The target is ribonuclease VapC from Alphaproteobacteria.

Target sequence: MKYLLDTNVLKELSRPKPHDNAKAWLSKVDDLDLAISVISVREITKGIEKKRKTDELVADRLAAAAQQIFTAYEGRIIPVDQKVATVWGGHLGRGDKNIDDVGLAATAQVHGLLVVTRNEEDFVGRGVAVLNPFKTPAKLITPA

Starting nanobody, with each chain numbered sequentially: EVQLVESGGGLVQAGGSLRLSCVASGITDGLFVMAWYRQPPGNERDWVATILDDYIQYADSVKGRFTVSRDNAKNTLYLQMNSLEPEDTATYYCWDNRHNIWGQGTLVTVSS

The two are predicted to dock like this:
């Protein structure tokens, strides 16, 4: 495993027609090198249950699609263990307010993964290497 | 165990060139994201350049003067430094993202 996808990239790559630059990047990458965090599982599940309050049929379709994604990533969904939680807590204790992005950064730090995102500026200063494959050329940032 | 060893530092006149090497030992699955940093005397460590396959990024202060490259067969990262300036004086470090490890550094001194 080499790459940790943020939730938005995971959703984009799972669309029938993903963004051309992201698709081109994906064609260069081995599928077995892609990983996701349980934080993304939680975010997707949360969004589905919010939709269920207003449109149960759409929520059921989204849940079925999410299950297909989670099945495809079986064995590559990274949990929050003690090592990740310790690094995560450290960032939050220093005053970083974006709990989920910090959790993703902590996961990437512990597992030596490159964060893949459309919003690389959200990960600056969080001790991780970041790739935005949506830009031309792709934007690569490493920790300061 | 993975280790990084930098070499190629030394004393050079302004306008001169040096090539730094970083040899990675104990890597079994090839090089991934690697970077060069530098620490000027009495200052914080600064980012210099990053490489992932054909994706390469440079700090603005070194663009057009420095070139990063790698030899995957030798697990070696290079930094070609041209048109050196006294402000480039620093200890240069390589960094490996996958193992979150640093080399011991190599000193570059640029005299006027």
């Amino acid at each position: 495993m080499k790459y940790l996808l943020d939730t938005n990239v995971l959703k984009e790559l799972s669309r029938p027609k993903p963004h051309d630059n992201a698709k081109a990047w994906l064609s260069k990458v081995d599928d077995l090198d892609l990983a996701i965090s349980v934080i993304s599982v939680r975010e997707i599940t949360k969004g589905i249950e919010k939709k269920r309050k207003t449109d149960e049929l759409v929520a059921d379709r989204l849940a079925a699609a999410a299950q297909q994604i989670f099945t495809a990533y079986e064995g590559r969904i990274i949990p929050v263990d003690q090592k990740v939680a310790t690094v995560w807590g450290g960032h939050l204790g220093r005053g970083d307010k974006n709990i989920d992005d910090v959790g993703l950064a902590a996961t990437a730090q512990v597992h030596g993964l490159l964060v893949v995102t459309r919003n690389e500026e959200d990960f600056v200063g969080r001790g991780v290497a970041v790739l935005n494959p949506f830009k031309t050329p792709a934007k690569l940032i490493t920790p300061a | 165990e993975v280790q990084l060893v930098e070499s190629g530092g030394g004393l050079v006149q302004a306008g001169g060139s040096l090539r730094l090497s970083c040899v990675a030992s104990g890597i079994t699955d090839g090089l991934f994201v690697m970077a060069w940093y530098r620490q000027p005397p009495g200052n914080e460590r600064d980012w210099v350049a990053t490489i992932l396959d054909d994706y390469i990024q440079y700090a603005d202060s070194v663009k057009g003067r420095f070139t990063v490259s790698r030899d995957n067969a030798k697990n070696t990262l290079y930094l070609q430094m041209n048109s050196l300036e006294p402000e480039d004086t620093a200890t240069y470090y390589c960094w490996d993202n996958r193992h979150n490890i640093w080399g011991q550094g190599t000193l570059v001194t640029v005299s006027s």

Every structure and binding outcome here comes from computational prediction, not measurement.

## Design 1

Does V33H/Q57L strengthen the binder's hold on the target? No, predicted binding gets far weaker. In the starting binder, Val33 in CDR1 rests against target Leu114, and Gln57 in CDR2 against target Leu140. The variant cannot be placed reliably on the target, and neither mutation can be blamed alone.

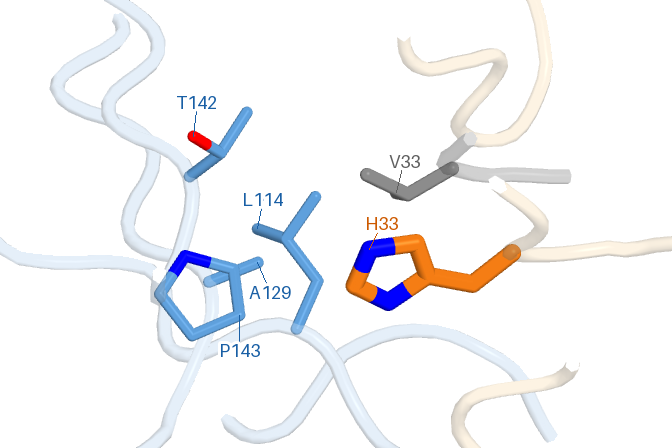
V33H near target Leu114 and Thr142, with the old side chain gray, the new one orange and target residues blue. The close-ups each come from a single predicted structure, whose polar contacts are dashed; the discussion ignores those that don't recur across predictions.

## Design 2

With V33P/Y55T/N97Q, would the binder hold on more firmly? No, much less firmly, by prediction. Besides Val33, this replaces CDR2's Tyr55, which lies against target Ala138, and CDR3's Asn97, which grazes target Gly112, Leu113, Leu114 and Ala129. No dependable complex emerges. Proline may distort the backbone, but its effect is not isolated.

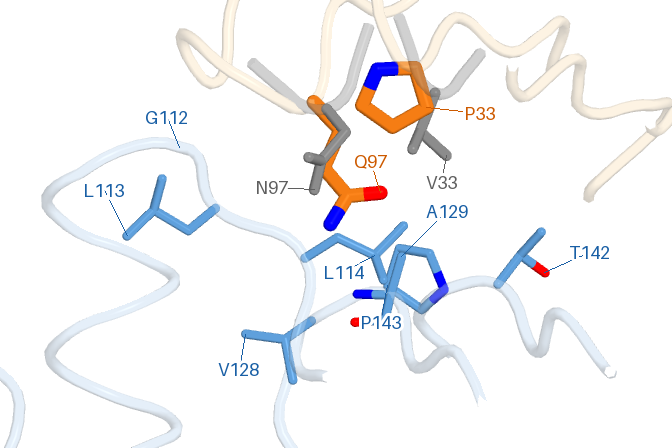
N97Q and V33P with target Gly112, Leu113, Leu114 and Ala129.

## Design 3

Is Y55L likely to make the binder stickier? No, predicted binding is about the same. Leucine meets target Ala138 as tyrosine does, suggesting that this contact needs neither the ring nor its hydroxyl. The starting design remains the incumbent, the best so far.

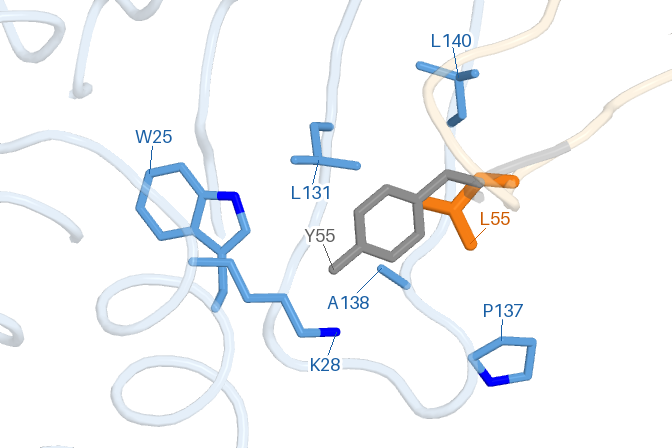
Y55L beside target Leu131, Ala138 and Leu140.

## Design 4

Is binding diminished in the F32R/L52I variant? Yes, it is predicted to be greatly diminished. Binder Phe32 in CDR1 nestles against target Lys2, Tyr3 and Leu114, while Leu52 in CDR2 only brushes the target. The variant has no convincing bound arrangement. A positive arginine plausibly suits neither the nonpolar patch nor Lys2, though L52I may contribute.

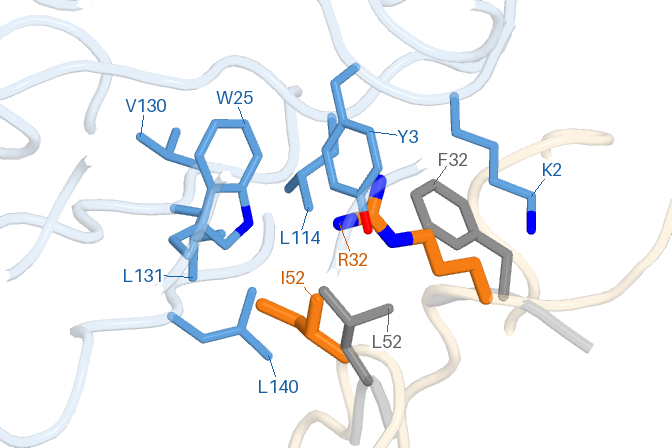
F32R and L52I, overlaid on the earlier design's pose, near target Lys2, Tyr3, Leu114 and Leu140.

## Design 5

Should N97L be avoided? No, it boosts predicted binding. Where the binder's asparagine only skims the surface, leucine settles against target Gly112, Leu113 and Ala129. A hydrophobic side chain probably covers this nonpolar patch better than a polar amide does. This design becomes the incumbent.

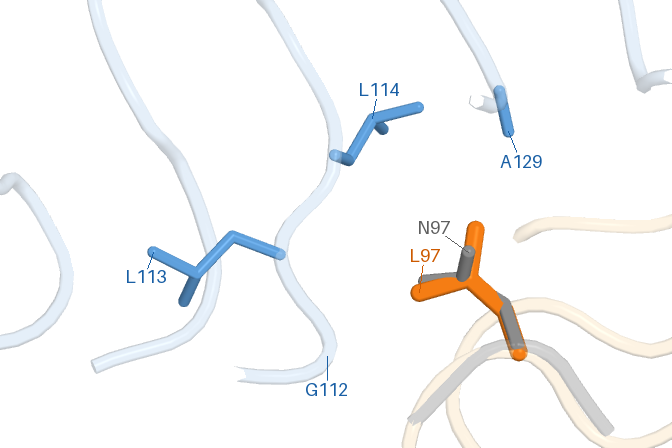
N97L with target Gly112, Leu113, Leu114 and Ala129.

## Design 6

Which way does binding move with F32I/Y55F/L97F? Sharply downward, in the prediction. The mutations alter the binder's contacts with target Tyr3, Ala138 and Leu113, respectively, among others. With no trustworthy placement for the variant, contacts cannot show which change does the damage.

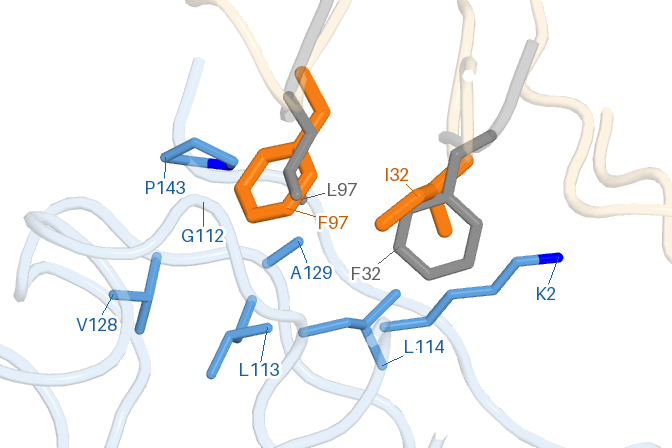
L97F and F32I near target Lys2, Leu113, Leu114 and Ala129.

## Design 7

Does T50Y/Y55L/L97M tighten the binder's hold? No, computed binding gets far weaker. Binder Thr50 in CDR2 touches target Leu140 and hydrogen-bonds to Thr142. Tyrosine gives up both interactions and lies against Thr142 and Pro143, while the binder's framework Tyr37 loses its grip on target Pro143 and Ala144. Binder Leu55 still meets target Ala138, and Met97 meets target Leu113 and Leu114. Crowding by the new ring is a possible cause, though not an isolated one.

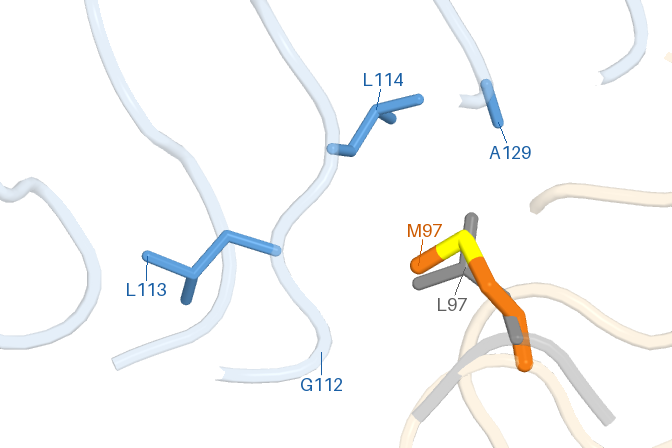
L97M beside target Gly112, Leu113, Leu114 and Ala129.

## Design 8

Would T50F/R98F give a firmer grip? No, a much looser one is predicted. Phenylalanine side chains cannot reproduce the hydrogen bonds that binder Thr50 makes to target Thr142 and CDR3's Arg98 makes to the backbone of target Met1. Those losses or the bulk at position 50 may matter, but the modelled complex is too uncertain to tell.

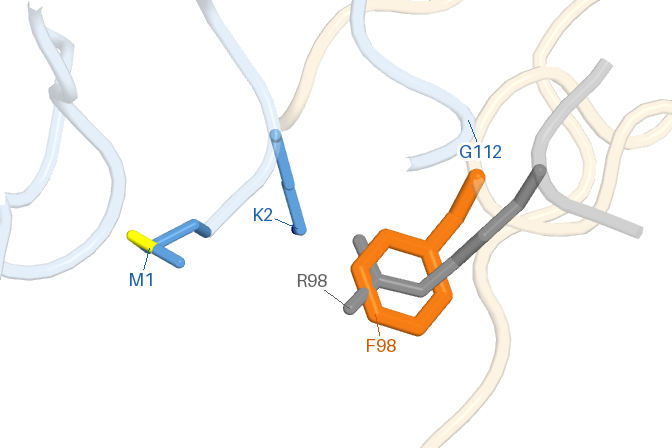
R98F near target Met1, Lys2 and Gly112.

## Design 9

Is T50I likely to make the binder stickier? No, expected binding is roughly unchanged, and the incumbent stays. Isoleucine loses the hydrogen bond to target Thr142 but still fits against it and Leu140. Nearby, binder Tyr55 gains contacts as Tyr37 loses some. A compact, branched shape may matter more at position 50 than the hydroxyl.

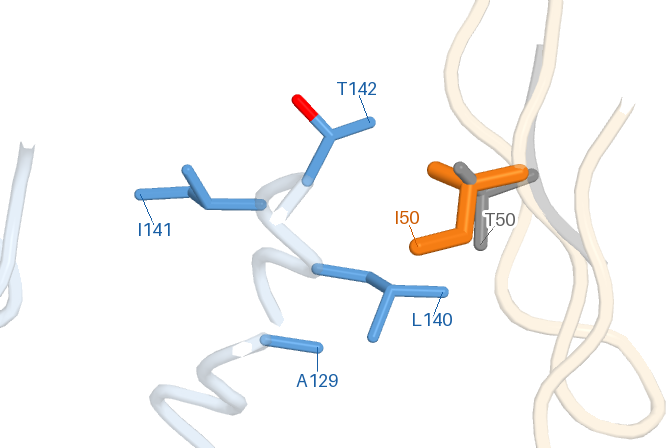
T50I with target Leu140, Ile141 and Thr142.

## Design 10

Does F32I on its own diminish binding? Yes, predicted binding falls steeply, and the binder finds no reliable position. The broad, flat ring of binder Phe32 probably covers target Lys2, Tyr3 and Leu114 in a way isoleucine cannot, despite being hydrophobic too.

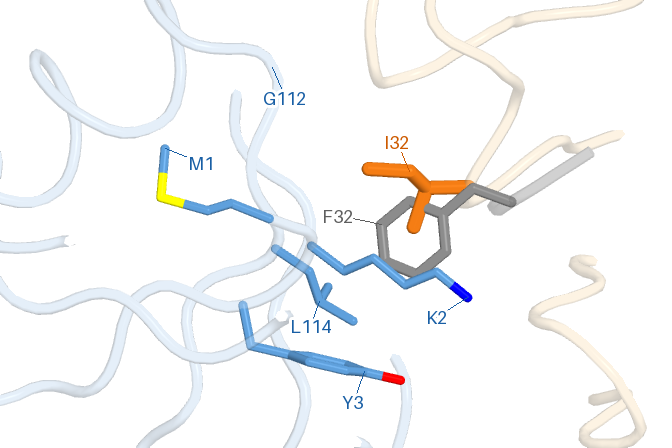
F32I beside target Lys2, Tyr3 and Leu114.

## Design 11

Should F32I/T50P be avoided? Yes, computed binding drops heavily, with no credible complex. The binder loses both the ring that meets target Tyr3 and the hydroxyl that bonds to target Thr142. Since F32I is so damaging alone, this says little about proline.

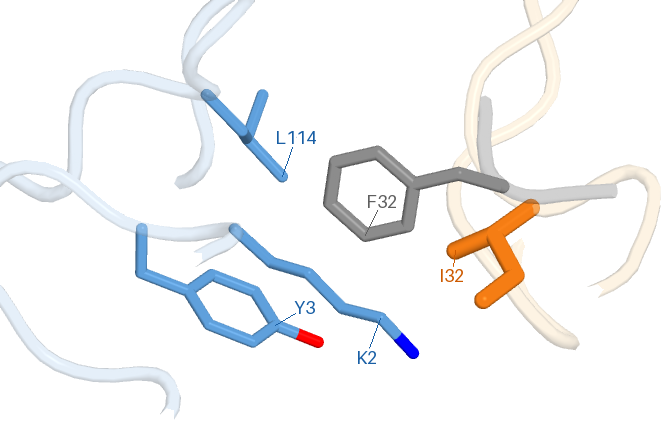
F32I, overlaid on the earlier design's pose, with target Lys2, Tyr3 and Leu114.

## Design 12

In which direction does Y55L/N100Q shift binding? Upward: predicted binding improves. Binder Leu55 keeps the contact with target Ala138 and adds Leu140. In CDR3, Gln100 reaches target Gly112, whereas the shorter asparagine has no lasting contact. Y55L alone is neutral in the starting design, which hints at a role for glutamine, but the background differs here. Both mutations join N97L in the incumbent.

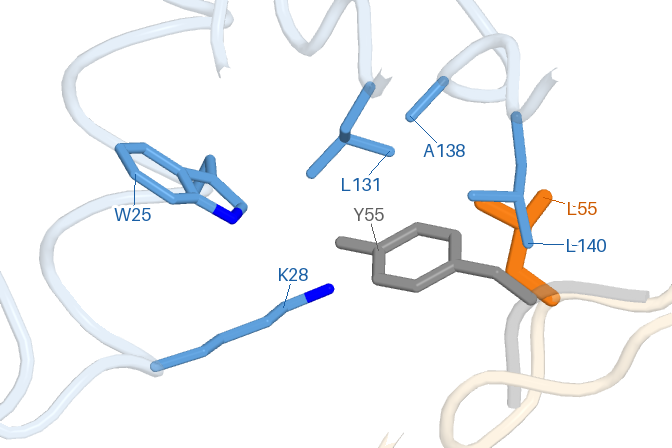
Y55L near target Leu131, Ala138 and Leu140.

## Design 13

Does L97I strengthen the binder's hold? No, modelled binding gets far weaker. Isoleucine leaves target Gly112, Leu113 and Ala129 and touches Pro143 instead. New contacts from binder Leu52 and Gln100 do not compensate. Isoleucine is the same size as leucine but branches closer to the backbone, which may spoil the fit.

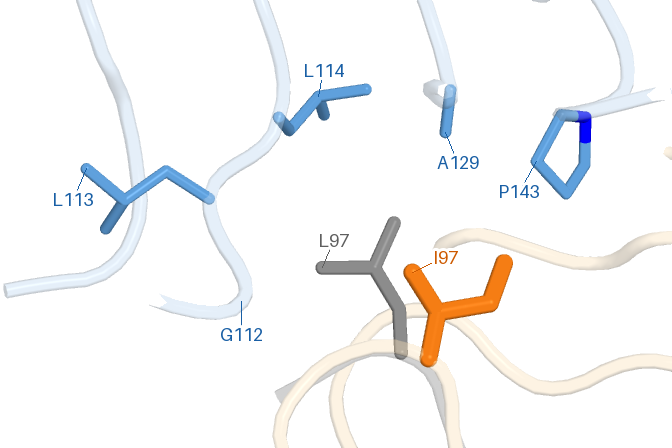
L97I with target Gly112, Leu113, Ala129 and Pro143.

## Design 14

With L97M, would the binder hold on more firmly? No, about as firmly as before, by prediction. Methionine keeps target Leu113 and Ala129 and trades Gly112 for Leu114. Its flexible nonpolar chain seems able to fill much the same space. The incumbent retains Leu97.

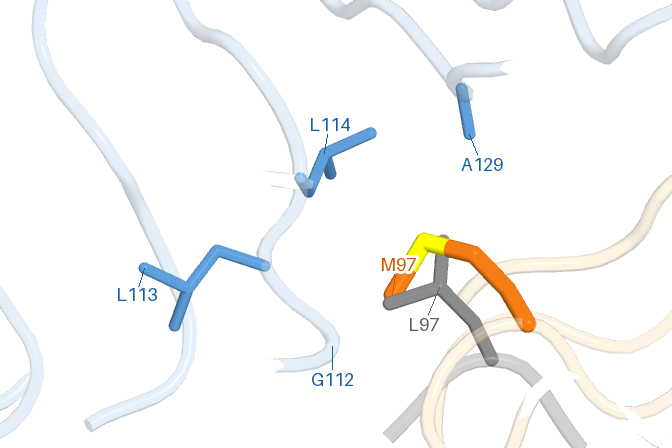
L97M among target Gly112, Leu113, Leu114 and Ala129.

## Design 15

Is G30D/I56K/Q57E likely to make the binder stickier? Yes, it is predicted to be stickier. In CDR1, Asp30 brushes target Lys2, where glycine has no steady contact. In CDR2, position 56 has no stable partner before or after, and Glu57 leans on target Leu140 as glutamine does. The new acids may attract target Lys2 and Lys139, but the contacts do not clearly explain the gain. All three mutations enter the incumbent.

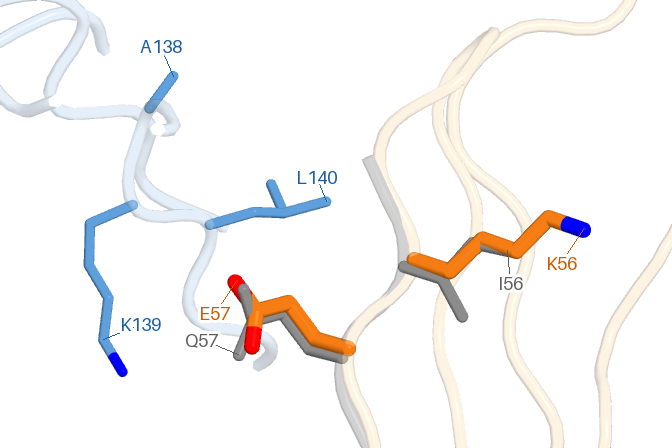
Q57E and I56K with target Ala138, Lys139 and Leu140.

## Design 16

Is binding diminished in the F32W/E57W variant? Yes, predicted binding declines. Binder Trp32 still covers target Lys2, Tyr3 and Leu114. Binder Trp57 keeps target Leu140 and hydrogen-bonds to the backbone of Ala138, which binder Leu55 no longer touches. Extra bulk or the lost charge could be responsible, but the two mutations cannot be separated.

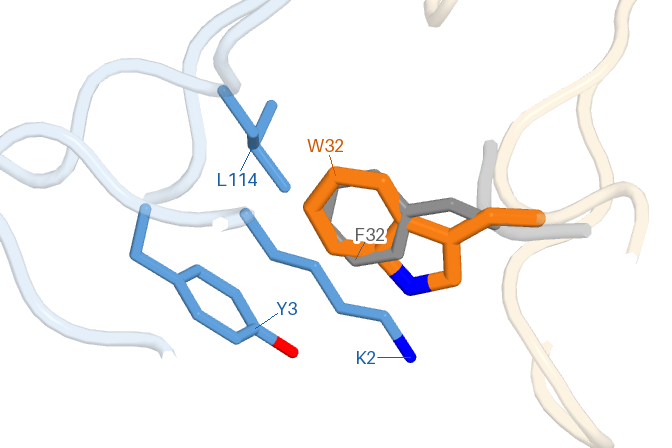
F32W beside target Lys2, Tyr3 and Leu114.

## Design 17

Should T50Q be avoided? Yes, predicted binding drops sharply. Glutamine keeps threonine's contacts and even adds hydrogen bonds to the backbone of target Leu140 and Thr142. Other contacts shift both ways, with binder Val33 gaining target Leu114 and binder Gln100 losing target Gly112. These changes do not readily explain so large a fall, though the longer side chain may nudge the binder out of place.

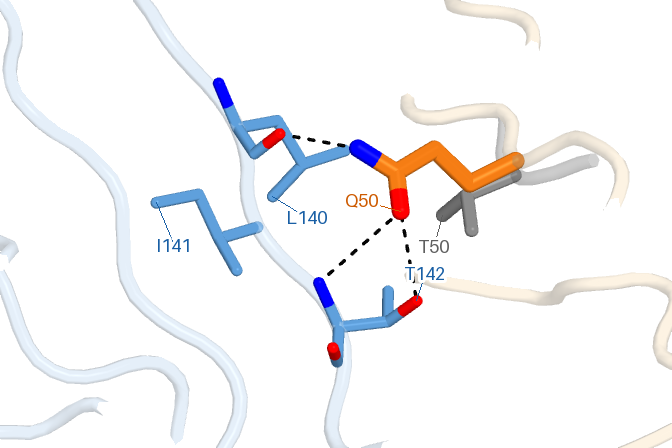
T50Q with target Leu140, Ile141 and Thr142.

## What the predictions favor

The best design overall is Design 15, which carries G30D/Y55L/I56K/Q57E/N97L/N100Q. It forms a confidently modelled complex and is predicted to bind far better than the start.

Final sequence: EVQLVESGGGLVQAGGSLRLSCVASGITDDLFVMAWYRQPPGNERDWVATILDDLKEYADSVKGRFTVSRDNAKNTLYLQMNSLEPEDTATYYCWDLRHQIWGQGTLVTVSS

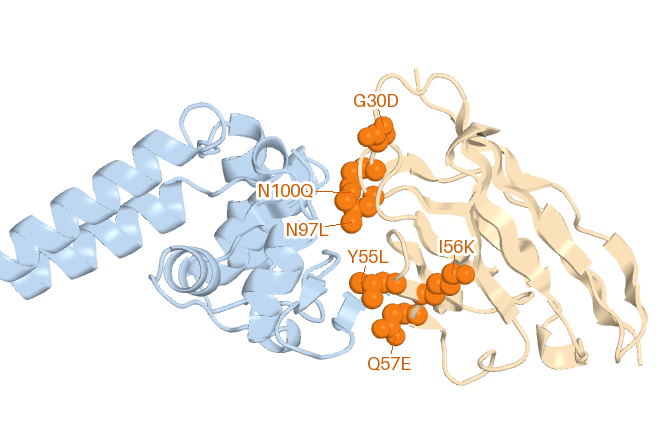
The final complex, with the target pale blue, the binder pale orange and side chains that differ from the start as orange spheres.

The predictions favor well-shaped nonpolar contact around target Leu113 and Leu114. Keep the aromatic binder Phe32 against target Lys2, Tyr3 and Leu114, and give binder position 97 leucine or methionine to meet target Leu113 and Ala129.

Along the target's C-terminal stretch, from Ala138 to Pro143, they favor a compact threonine or isoleucine at binder position 50 and accept leucine or tyrosine at 55. Binder Tyr37, Trp47 and Trp95 also hold this stretch, though no design tests them. Gln100, Asp30, Lys56 and Glu57 in the binder are supported only as parts of combinations.

The predictions argue against isoleucine at binder positions 32 and 97 and glutamine at 50. Aromatic rings at 50 and replacements for Val33 also fare badly, though they are only tried alongside other mutations. On this target, fit appears to count for more than added hydrogen bonds.